The target was an SsgA family sporulation and cell division regulator from Sciscionella sp. SE31, or possibly one domain of it. The site consisted of strands bearing hydrophobic side chains, bordered by a loop rich in threonine and glycine and by exposed arginines. All structures and outcomes described here were computed, and none was measured in an experiment.

Target sequence: MRYDVTVERTLLFEMSTGGTTTVPIEVDLAFYECDPLAVHLAFRISEERWIHWTFARDLLVEGIAGPAGDGDVRFWPLDDGSVLVEVSVPERGAARFLADIHELTTFVDQTYHEVDAERAQAIVEEEIGQYPWRHSIHRP

Starting design, an 88-residue minibinder: MDKLLKEAILAVYAVMKAFLIKSKDDLEPISVLKKFLKEKGVPEEMIIFIYEKFADYMSENGNVSEEEIEEVEEEARKKFGLKPKKKR

Co-folded model of the target and the binder:
């Protein structure tokens, strides 16, 4: 559906193991002008395989500023320049990662520089008006 | 090696739990773990042994219990020539 990314950054998150060791996981953050209310998070688990979550851009903004969550993804900024990111794993509980707050902030700021809140709302309202039976796209 | 074994167990379990790995035939996710753990000094054969044991439990039960984790550690100690655990 959407083919061109508007903002993309590759980061390292440190996955908690429950002990003193963390496992570095490569994570791709992506934002698309055509889906301007959402952010996409892809964890690289091998050379050819990724696992994806999608959530509100506003949730990421809230999560950088303080504890935030809507069930599937939750955020807790910490005093050491990191943000605890928790994702729900069905029937297995939650996976927890530490992310660099400055890298998350840079990504978010870049997405708002490209598409601010007013522009994002206008894009959504324009799509509704053109495709009232659908919320994002059209064809083909 | 005792510390490395315990770290390997925790890391393999965390990755398999987080990414819903259920089968030992799905070795693709282990490549991230192999690079990371080998750099810490964990033998590749040990990584694969732990992974395959946890995958069997995940495939049968959907989880790995604390008792099963301890069993894997004891089996790894035997297989790789480490001393048995001191208590149960």
């Amino acid at each position: 559906m959407r083919y061109d990314v508007t903002v993309e950054r590759t980061l390292l998150f440190e996955m908690s193991t429950g002990g003193t060791t963390t496992v570095p996981i490569e994570v791709d953050l992506a934002f698309y002008e055509c889906d301007p209310l959402a952010v996409h998070l892809a964890f690289r688990i091998s050379e050819e395989r990724w696992i994806h979550w999608t959530f509100a851009r506003d949730l990421l903004v809230e999560g950088i500023a303080g504890p935030a969550g809507d069930g599937d993804v939750r955020f807790w900024p910490l005093d050491d320049g990191s943000v605890l990111v928790e994702v729900s794993v069905p029937e297995r509980g939650a996976a927890r990662f530490l992310a660099d707050i400055h890298e998350l902030t840079t990504f978010v700021d870049q997405t708002y520089h490209e598409v601010d809140a007013e522009r994002a709302q206008a894009i959504v309202e324009e799509e509704i008006g053109q495709y009232p039976w659908r919320h994002s796209i059209h064809r083909p | 090696m005792d510390k490395l074994l315990k770290e390997a167990i925790l890391a393999v379990y965390a990755v398999m739990k987080a990414f819903l790995i259920k089968s030992k035939d799905d070795l693709e996710p282990i490549s991230v773990l192999k690079k990371f753990l080998k750099e810490k000094g964990v033998p590749e054969e040990m990584i694969i042994f732990i992974y395959e044991k946890f995958a069997d439990y995940m495939s049968e039960n959907g989880n790995v219990s604390e008792e099963e984790i301890e069993e894997v550690e004891e089996e790894a100690r035997k297989k790789f020539g480490l001393k048995p655990k001191k208590k149960r």

The binder initially met the site mainly through its first two helices. Its F19 lay against target I25, F43, I45 and I51, and its F36 against target T21, V23 and P24. Each trial edited the best design so far, called the parent. Edits always name binder residues.

## Trial 1: K17Y

K17, in the first helix, rested against target R92. Replacing it with tyrosine was predicted to weaken binding, and the variant could not be placed reliably on the target. A rigid ring may have fitted beside the arginine less well than a flexible chain.

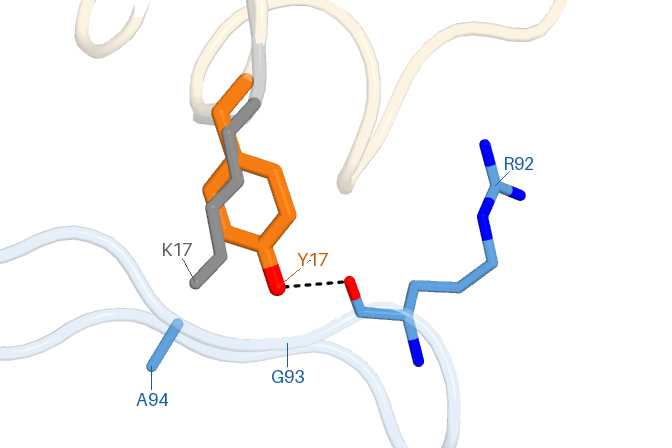
K17Y is shown near target R92, G93 and A94, with the old side chain gray, the new one orange and the target's residues blue. Here and below, any dashes link polar atoms that lie close in one sampled model; some don't hold up in repeat predictions, and the text doesn't count them.

## Trial 2: I21T, F36Y and M58D

I21, in a loop, and M58, in the third helix, only grazed target R92, while F36 in the second helix covered target T21, V23 and P24. The variant scored about level with the parent. Y36 stayed against V23 and P24 and hydrogen-bonded to the target backbone at T22, and binder E7 gained bonds to target T20. Neither T21 nor D58 of the binder held a steady contact. The added hydrogen bonds brought no net gain, and the edits were dropped.

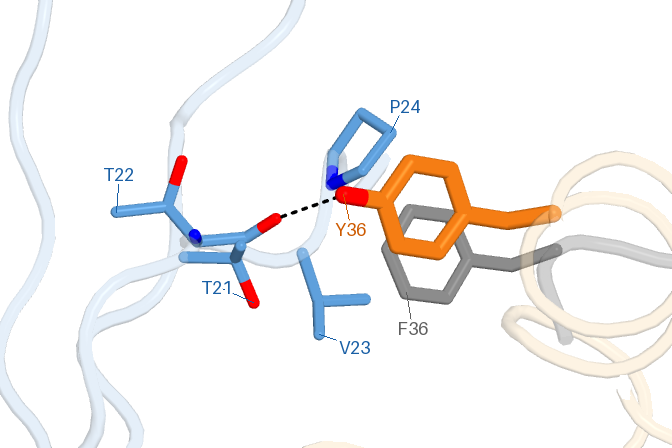
F36Y is shown beside target T21, T22, V23 and P24.

## Trial 3: L10S

L10, in the first helix, lightly brushed target T17 and G19. The serine variant scored below the parent and had no dependable docked position. So light a contact hardly explained the loss, though a small polar residue may have supported the helix, or covered the target loop, less well.

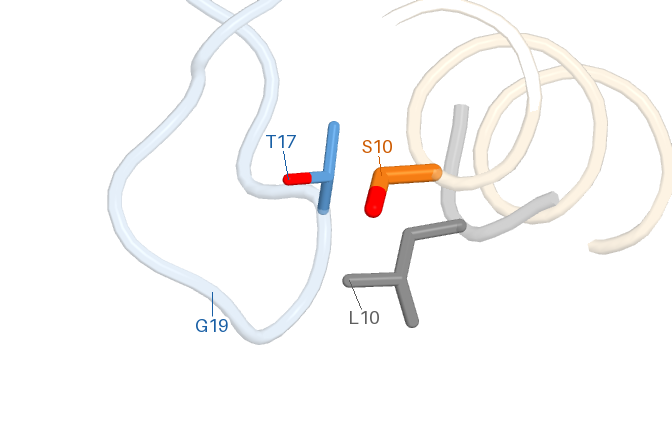
L10S is shown near target T17 and G19.

## Trial 4: E28D

E28, in the second helix, hydrogen-bonded to target S46 and leaned on R49, close to the like charge of target E48. Shortening it to aspartate gave what was expected to be a weaker binder, with an uncertain placement. The shorter chain may have held its charge in a less comfortable spot.

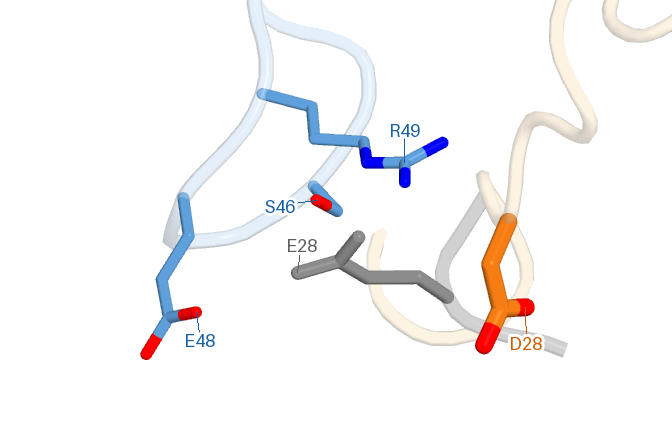
E28D is shown with target S46, E48 and R49.

## Trial 5: P29F

P29, also in the second helix, made only glancing contact with target I45 and S46. Phenylalanine here was predicted to strengthen binding. Its ring lay against target R49, and binder E7 gained hydrogen bonds to target T20 and the backbone of T21. Binder D26 lost its salt bridge to R49, and binder E28 its bond to S46. Nonpolar contact with the arginine, perhaps helped by removing a helical proline, apparently outweighed those losses. P29F was carried forward.

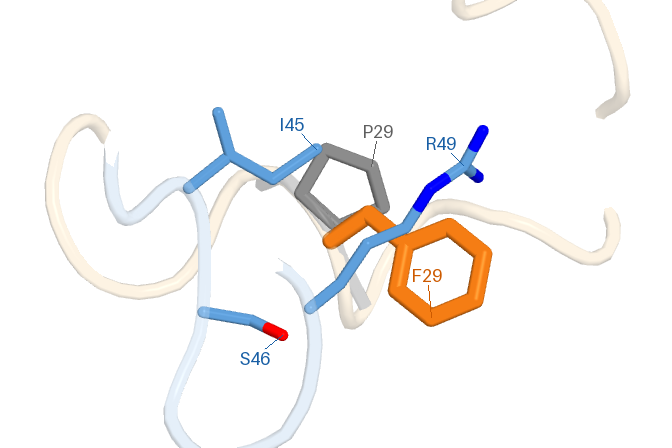
P29F is shown near target I45, S46 and R49.

## Trial 6: V15Y

V15, in the first helix, just reached target M15 in this parent. With tyrosine in its place, the design scored above the parent. The ring contacted target M15, I25 and I45, and the residue hydrogen-bonded to the I45 backbone. Tyrosine probably suited this spot because it could span a hydrophobic patch and offer a hydroxyl to the strand beyond. The edit was kept, although binder K22 now lay near the like charge of target R92.

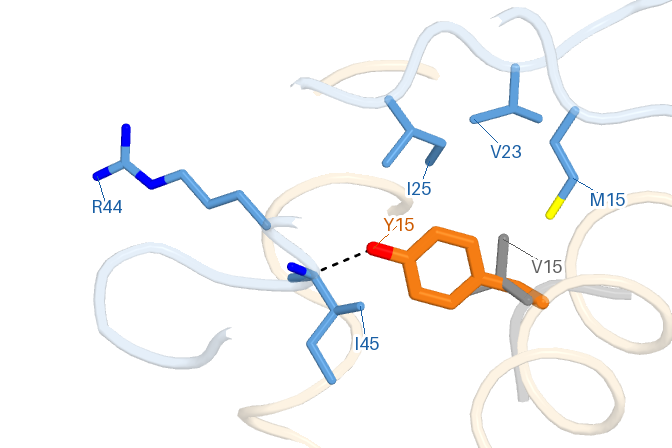
V15Y is shown among target M15, V23, I25, R44 and I45.

## Trial 7: V32M

V32, in the second helix, sat against target I45 and S46. The methionine variant was expected to be a much weaker binder, and no reliable complex emerged. The helix probably ran too close to the target strand to admit a longer side chain.

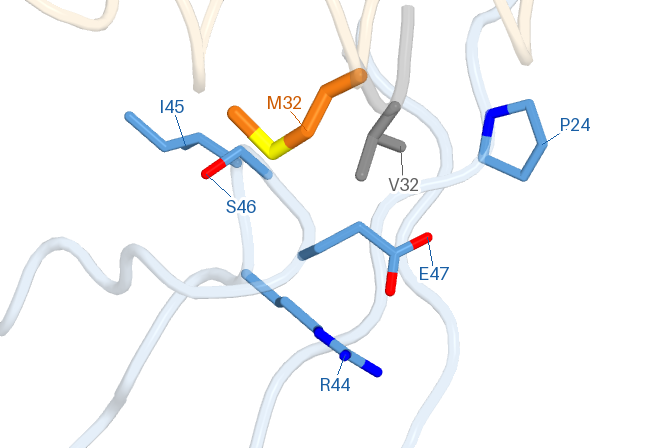
V32M, laid onto the parent's pose, is shown with target P24, R44, I45, S46 and E47.

## Trial 8: L20G, F29L and K83P

L20, in a loop, contacted target V89 and R92, F29 lay against target R49, and K83, in a loop near the binder's end, had no steady partner. Together the edits were predicted to strengthen binding. L29 preserved the R49 contact, G20 only skimmed R92, and P83 stayed off the target. Binder K17 gained a hydrogen bond from its backbone to R92. Glycine may have let the neighbouring backbone settle against that arginine, but no edit could be credited alone. All three passed into the new parent.

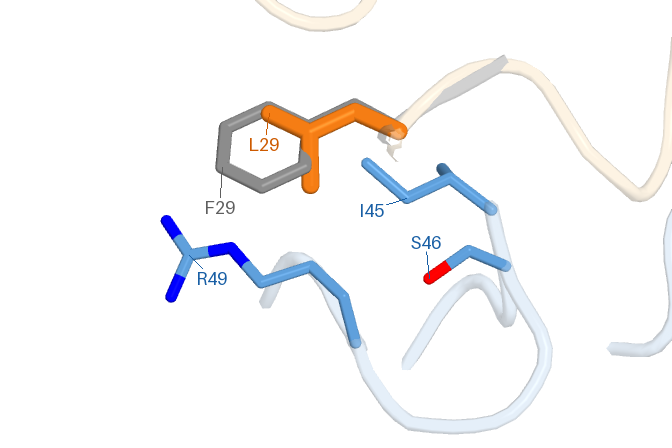
F29L is shown near target I45, S46 and R49.

## Trial 9: I69L

I69, in the fourth helix, had no lasting contact with the target. Leucine left predicted binding essentially unchanged and was not retained. It too stayed clear of the target, as suited a conservative swap away from the site, although binder K17 no longer rested against target R92.

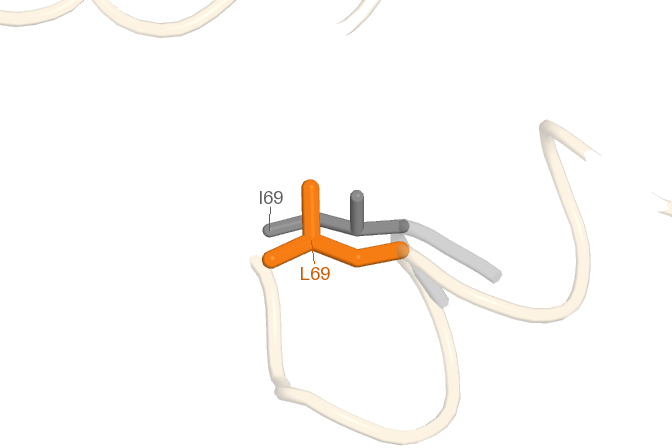
I69L is shown with no target residue close enough to draw.

## Trial 10: E7K, G20D and S31Q

E7, in the first helix, touched target G19 and hydrogen-bonded to the side chains and backbone of target T20 and T21. G20 skimmed target R92, and S31 in the second helix brushed target I45, S46 and E47. This variant scored far below the parent.

K7 merely leaned on T21. D20 formed a salt bridge with R92, while binder K17 lost its packing and its own backbone's bond to that arginine. Q31 met S46 and bonded to the E47 backbone. Lysine cannot accept hydrogen bonds as glutamate does, which may have cost more than the new contacts returned, but the edits were not tested separately.

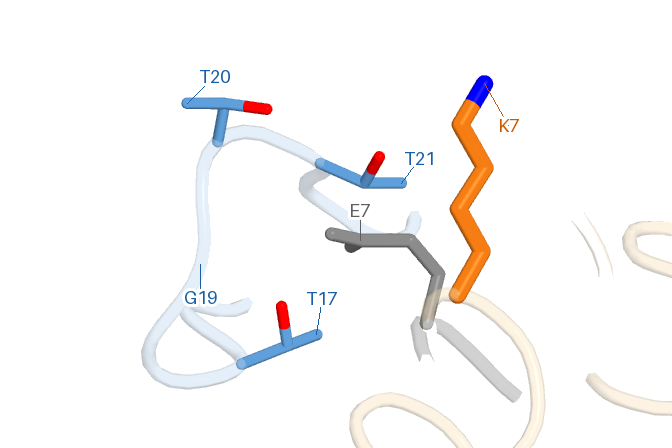
E7K is shown beside target T17, G19, T20 and T21.

## Trial 11: Y13R

Y13 lay in the first helix without a steady target partner. The arginine variant was expected to bind about as well as the parent, which stayed in place. R13 found no partner either, suggesting that this position faced away from the interface.

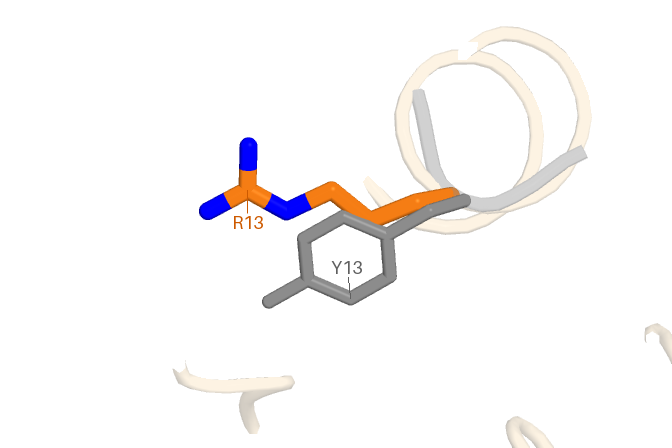
Y13R is shown with no target residue near enough to appear.

## Trial 12: E7N, K17E and F19L

E7 held the target's threonine loop, K17 lay against and hydrogen-bonded to target R92, and F19 nestled among target M15, F43, I45, I51 and F97. Changing all three was predicted to weaken binding sharply, and the binder had no trustworthy placement. Asparagine shortened the reach to the loop, glutamate reversed a charge, and leucine offered less hydrophobic surface. Any of these could have contributed.

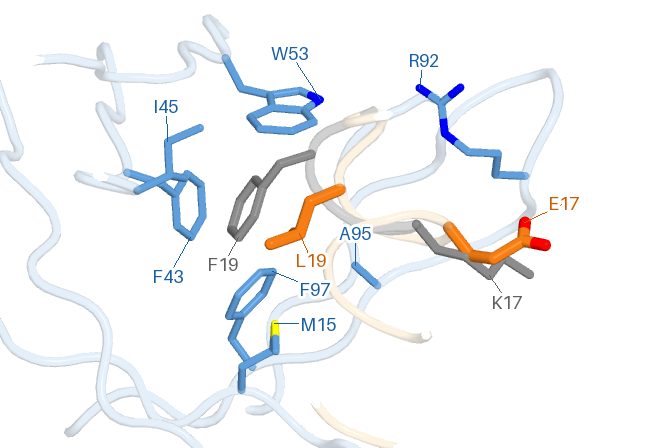
F19L and K17E, laid onto the parent's pose, are shown with target M15, F43, I45, W53, R92, A95 and F97.

## Trial 13: Y15I

Y15 spanned target M15, I25 and I45 and bonded to the I45 backbone. Isoleucine scored far below it. Binder I15 reached only M15, and binder L33 lost contact with target V23, though the salt bridge from binder D26 to target R49 returned. Like the original valine, isoleucine was short, branched and without a hydroxyl, so hydrophobicity alone seemed insufficient here.

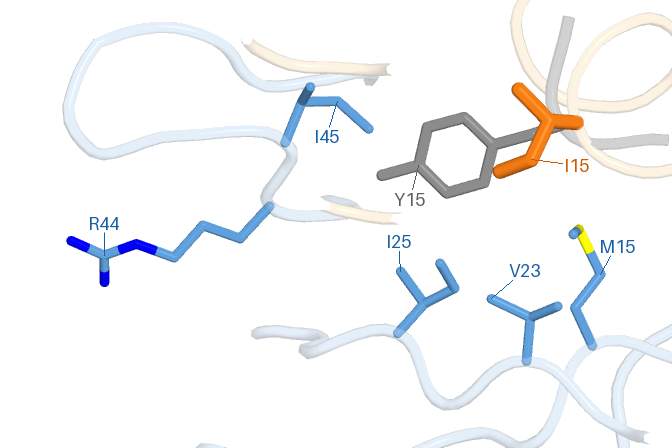
Y15I is shown among target M15, V23, I25, R44 and I45.

## Trial 14: A18T, L29P and L33Q

A18, in the first helix, lightly touched target M15, W53, V89 and A95. In the second helix, L29 met target R49 and L33 met target V23. The variant was expected to be a far weaker binder and could not be docked with confidence. Restoring proline plausibly undid the earlier gain at position 29, while threonine and glutamine brought polar groups to hydrophobic surfaces. Their separate effects remained unknown.

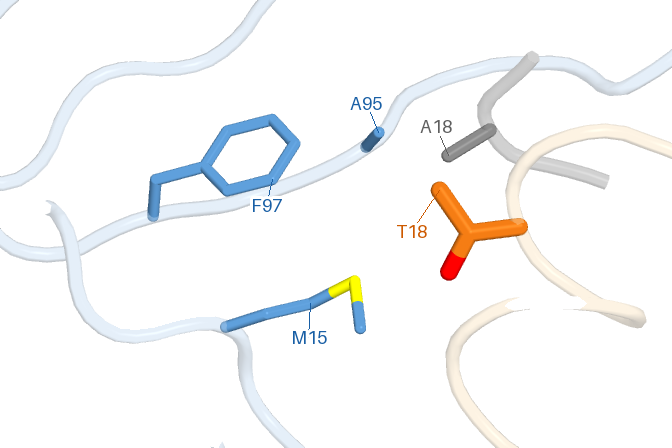
A18T is shown near target M15, A95 and F97.

## Trial 15: L10F

L10 rested on target T17 in this parent. Phenylalanine scored about the same and was not adopted. Its ring extended across target T17, G18 and G19. Given the loss with serine, the position seemed to need a sizeable nonpolar residue but to gain little from bulk beyond leucine.

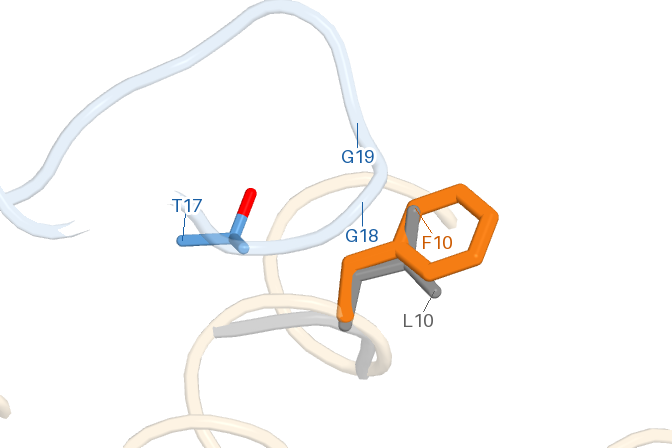
L10F is shown against target T17, G18 and G19.

## Trial 16: E7R, K17M and F36W

E7 bonded to target T20 and T21, K17 bonded to target R92, and F36 covered target T21, V23 and P24. The combined edits were predicted to weaken binding. W36 kept the same partners, but R7 only grazed T21, binder M17 lay against R92 without hydrogen bonds, and binder L10 left target T17. The lost hydrogen bonds were a likely cause, though no single edit could be blamed.

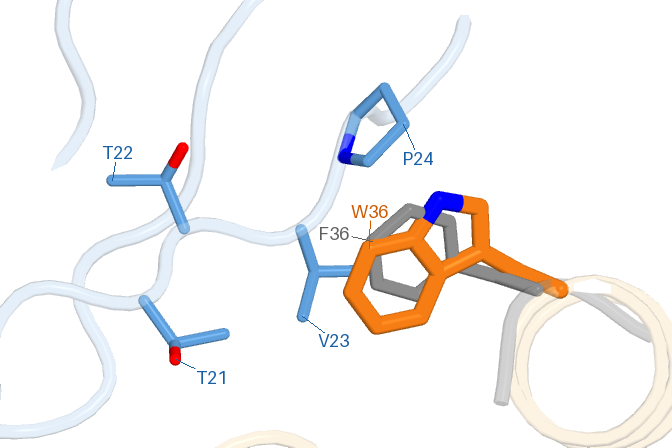
F36W is shown beside target T21, T22, V23 and P24.

## Trial 17: E28P

E28 by now made only faint contact with target S46. Proline made no appreciable difference to predicted binding, and the parent was retained. P28 touched S46 just as faintly, and binder S31 gained a bond to the target backbone at E47. The glutamate seemed dispensable in this parent, and the start of a helix often tolerates proline.

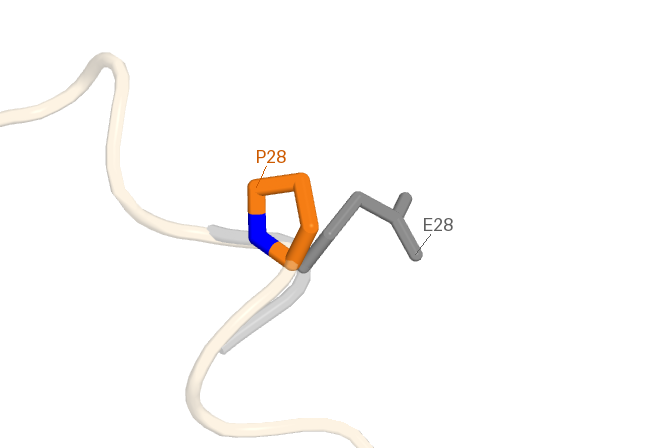
E28P is shown with no target residue close enough to draw.

## What the predictions favored

The best design came from trial 8 and carried V15Y, L20G, P29L and K83P. It scored far above the starting design, and its interface was modelled with confidence.

Final design: MDKLLKEAILAVYAYMKAFGIKSKDDLELISVLKKFLKEKGVPEEMIIFIYEKFADYMSENGNVSEEEIEEVEEEARKKFGLPPKKKR

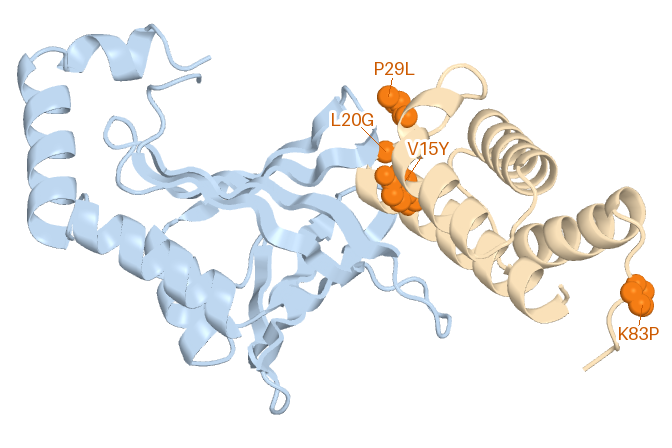
The final complex is shown with the target pale blue, the binder pale orange and the side chains that differ from the start as orange spheres.

The predictions favored aromatic binder residues on the target's hydrophobic strands. The clearest case was Y15, which combined broad contact with a bond to the target backbone at I45. F19 sat beside target F43 and F97, and F36 covered target V23 and P24. Around them, the favored binder residues were a compact V32 against target I45, leucine or phenylalanine at 29 against target R49, a sizeable nonpolar residue at 10, and L33 against target V23.

At the polar edges, the predictions favored binder E7 for the target's T20 and T21, and binder K17 beside target R92. The evidence for E7, F19, L33 and F36 came only from contacts and grouped edits.

The substitutions to avoid in the binder were short branched residues at 15, methionine at 32, serine at 10, tyrosine at 17, aspartate at 28 and probably proline at 29 or a positive charge at 7. New salt bridges and hydrogen bonds did not by themselves ensure stronger predicted binding.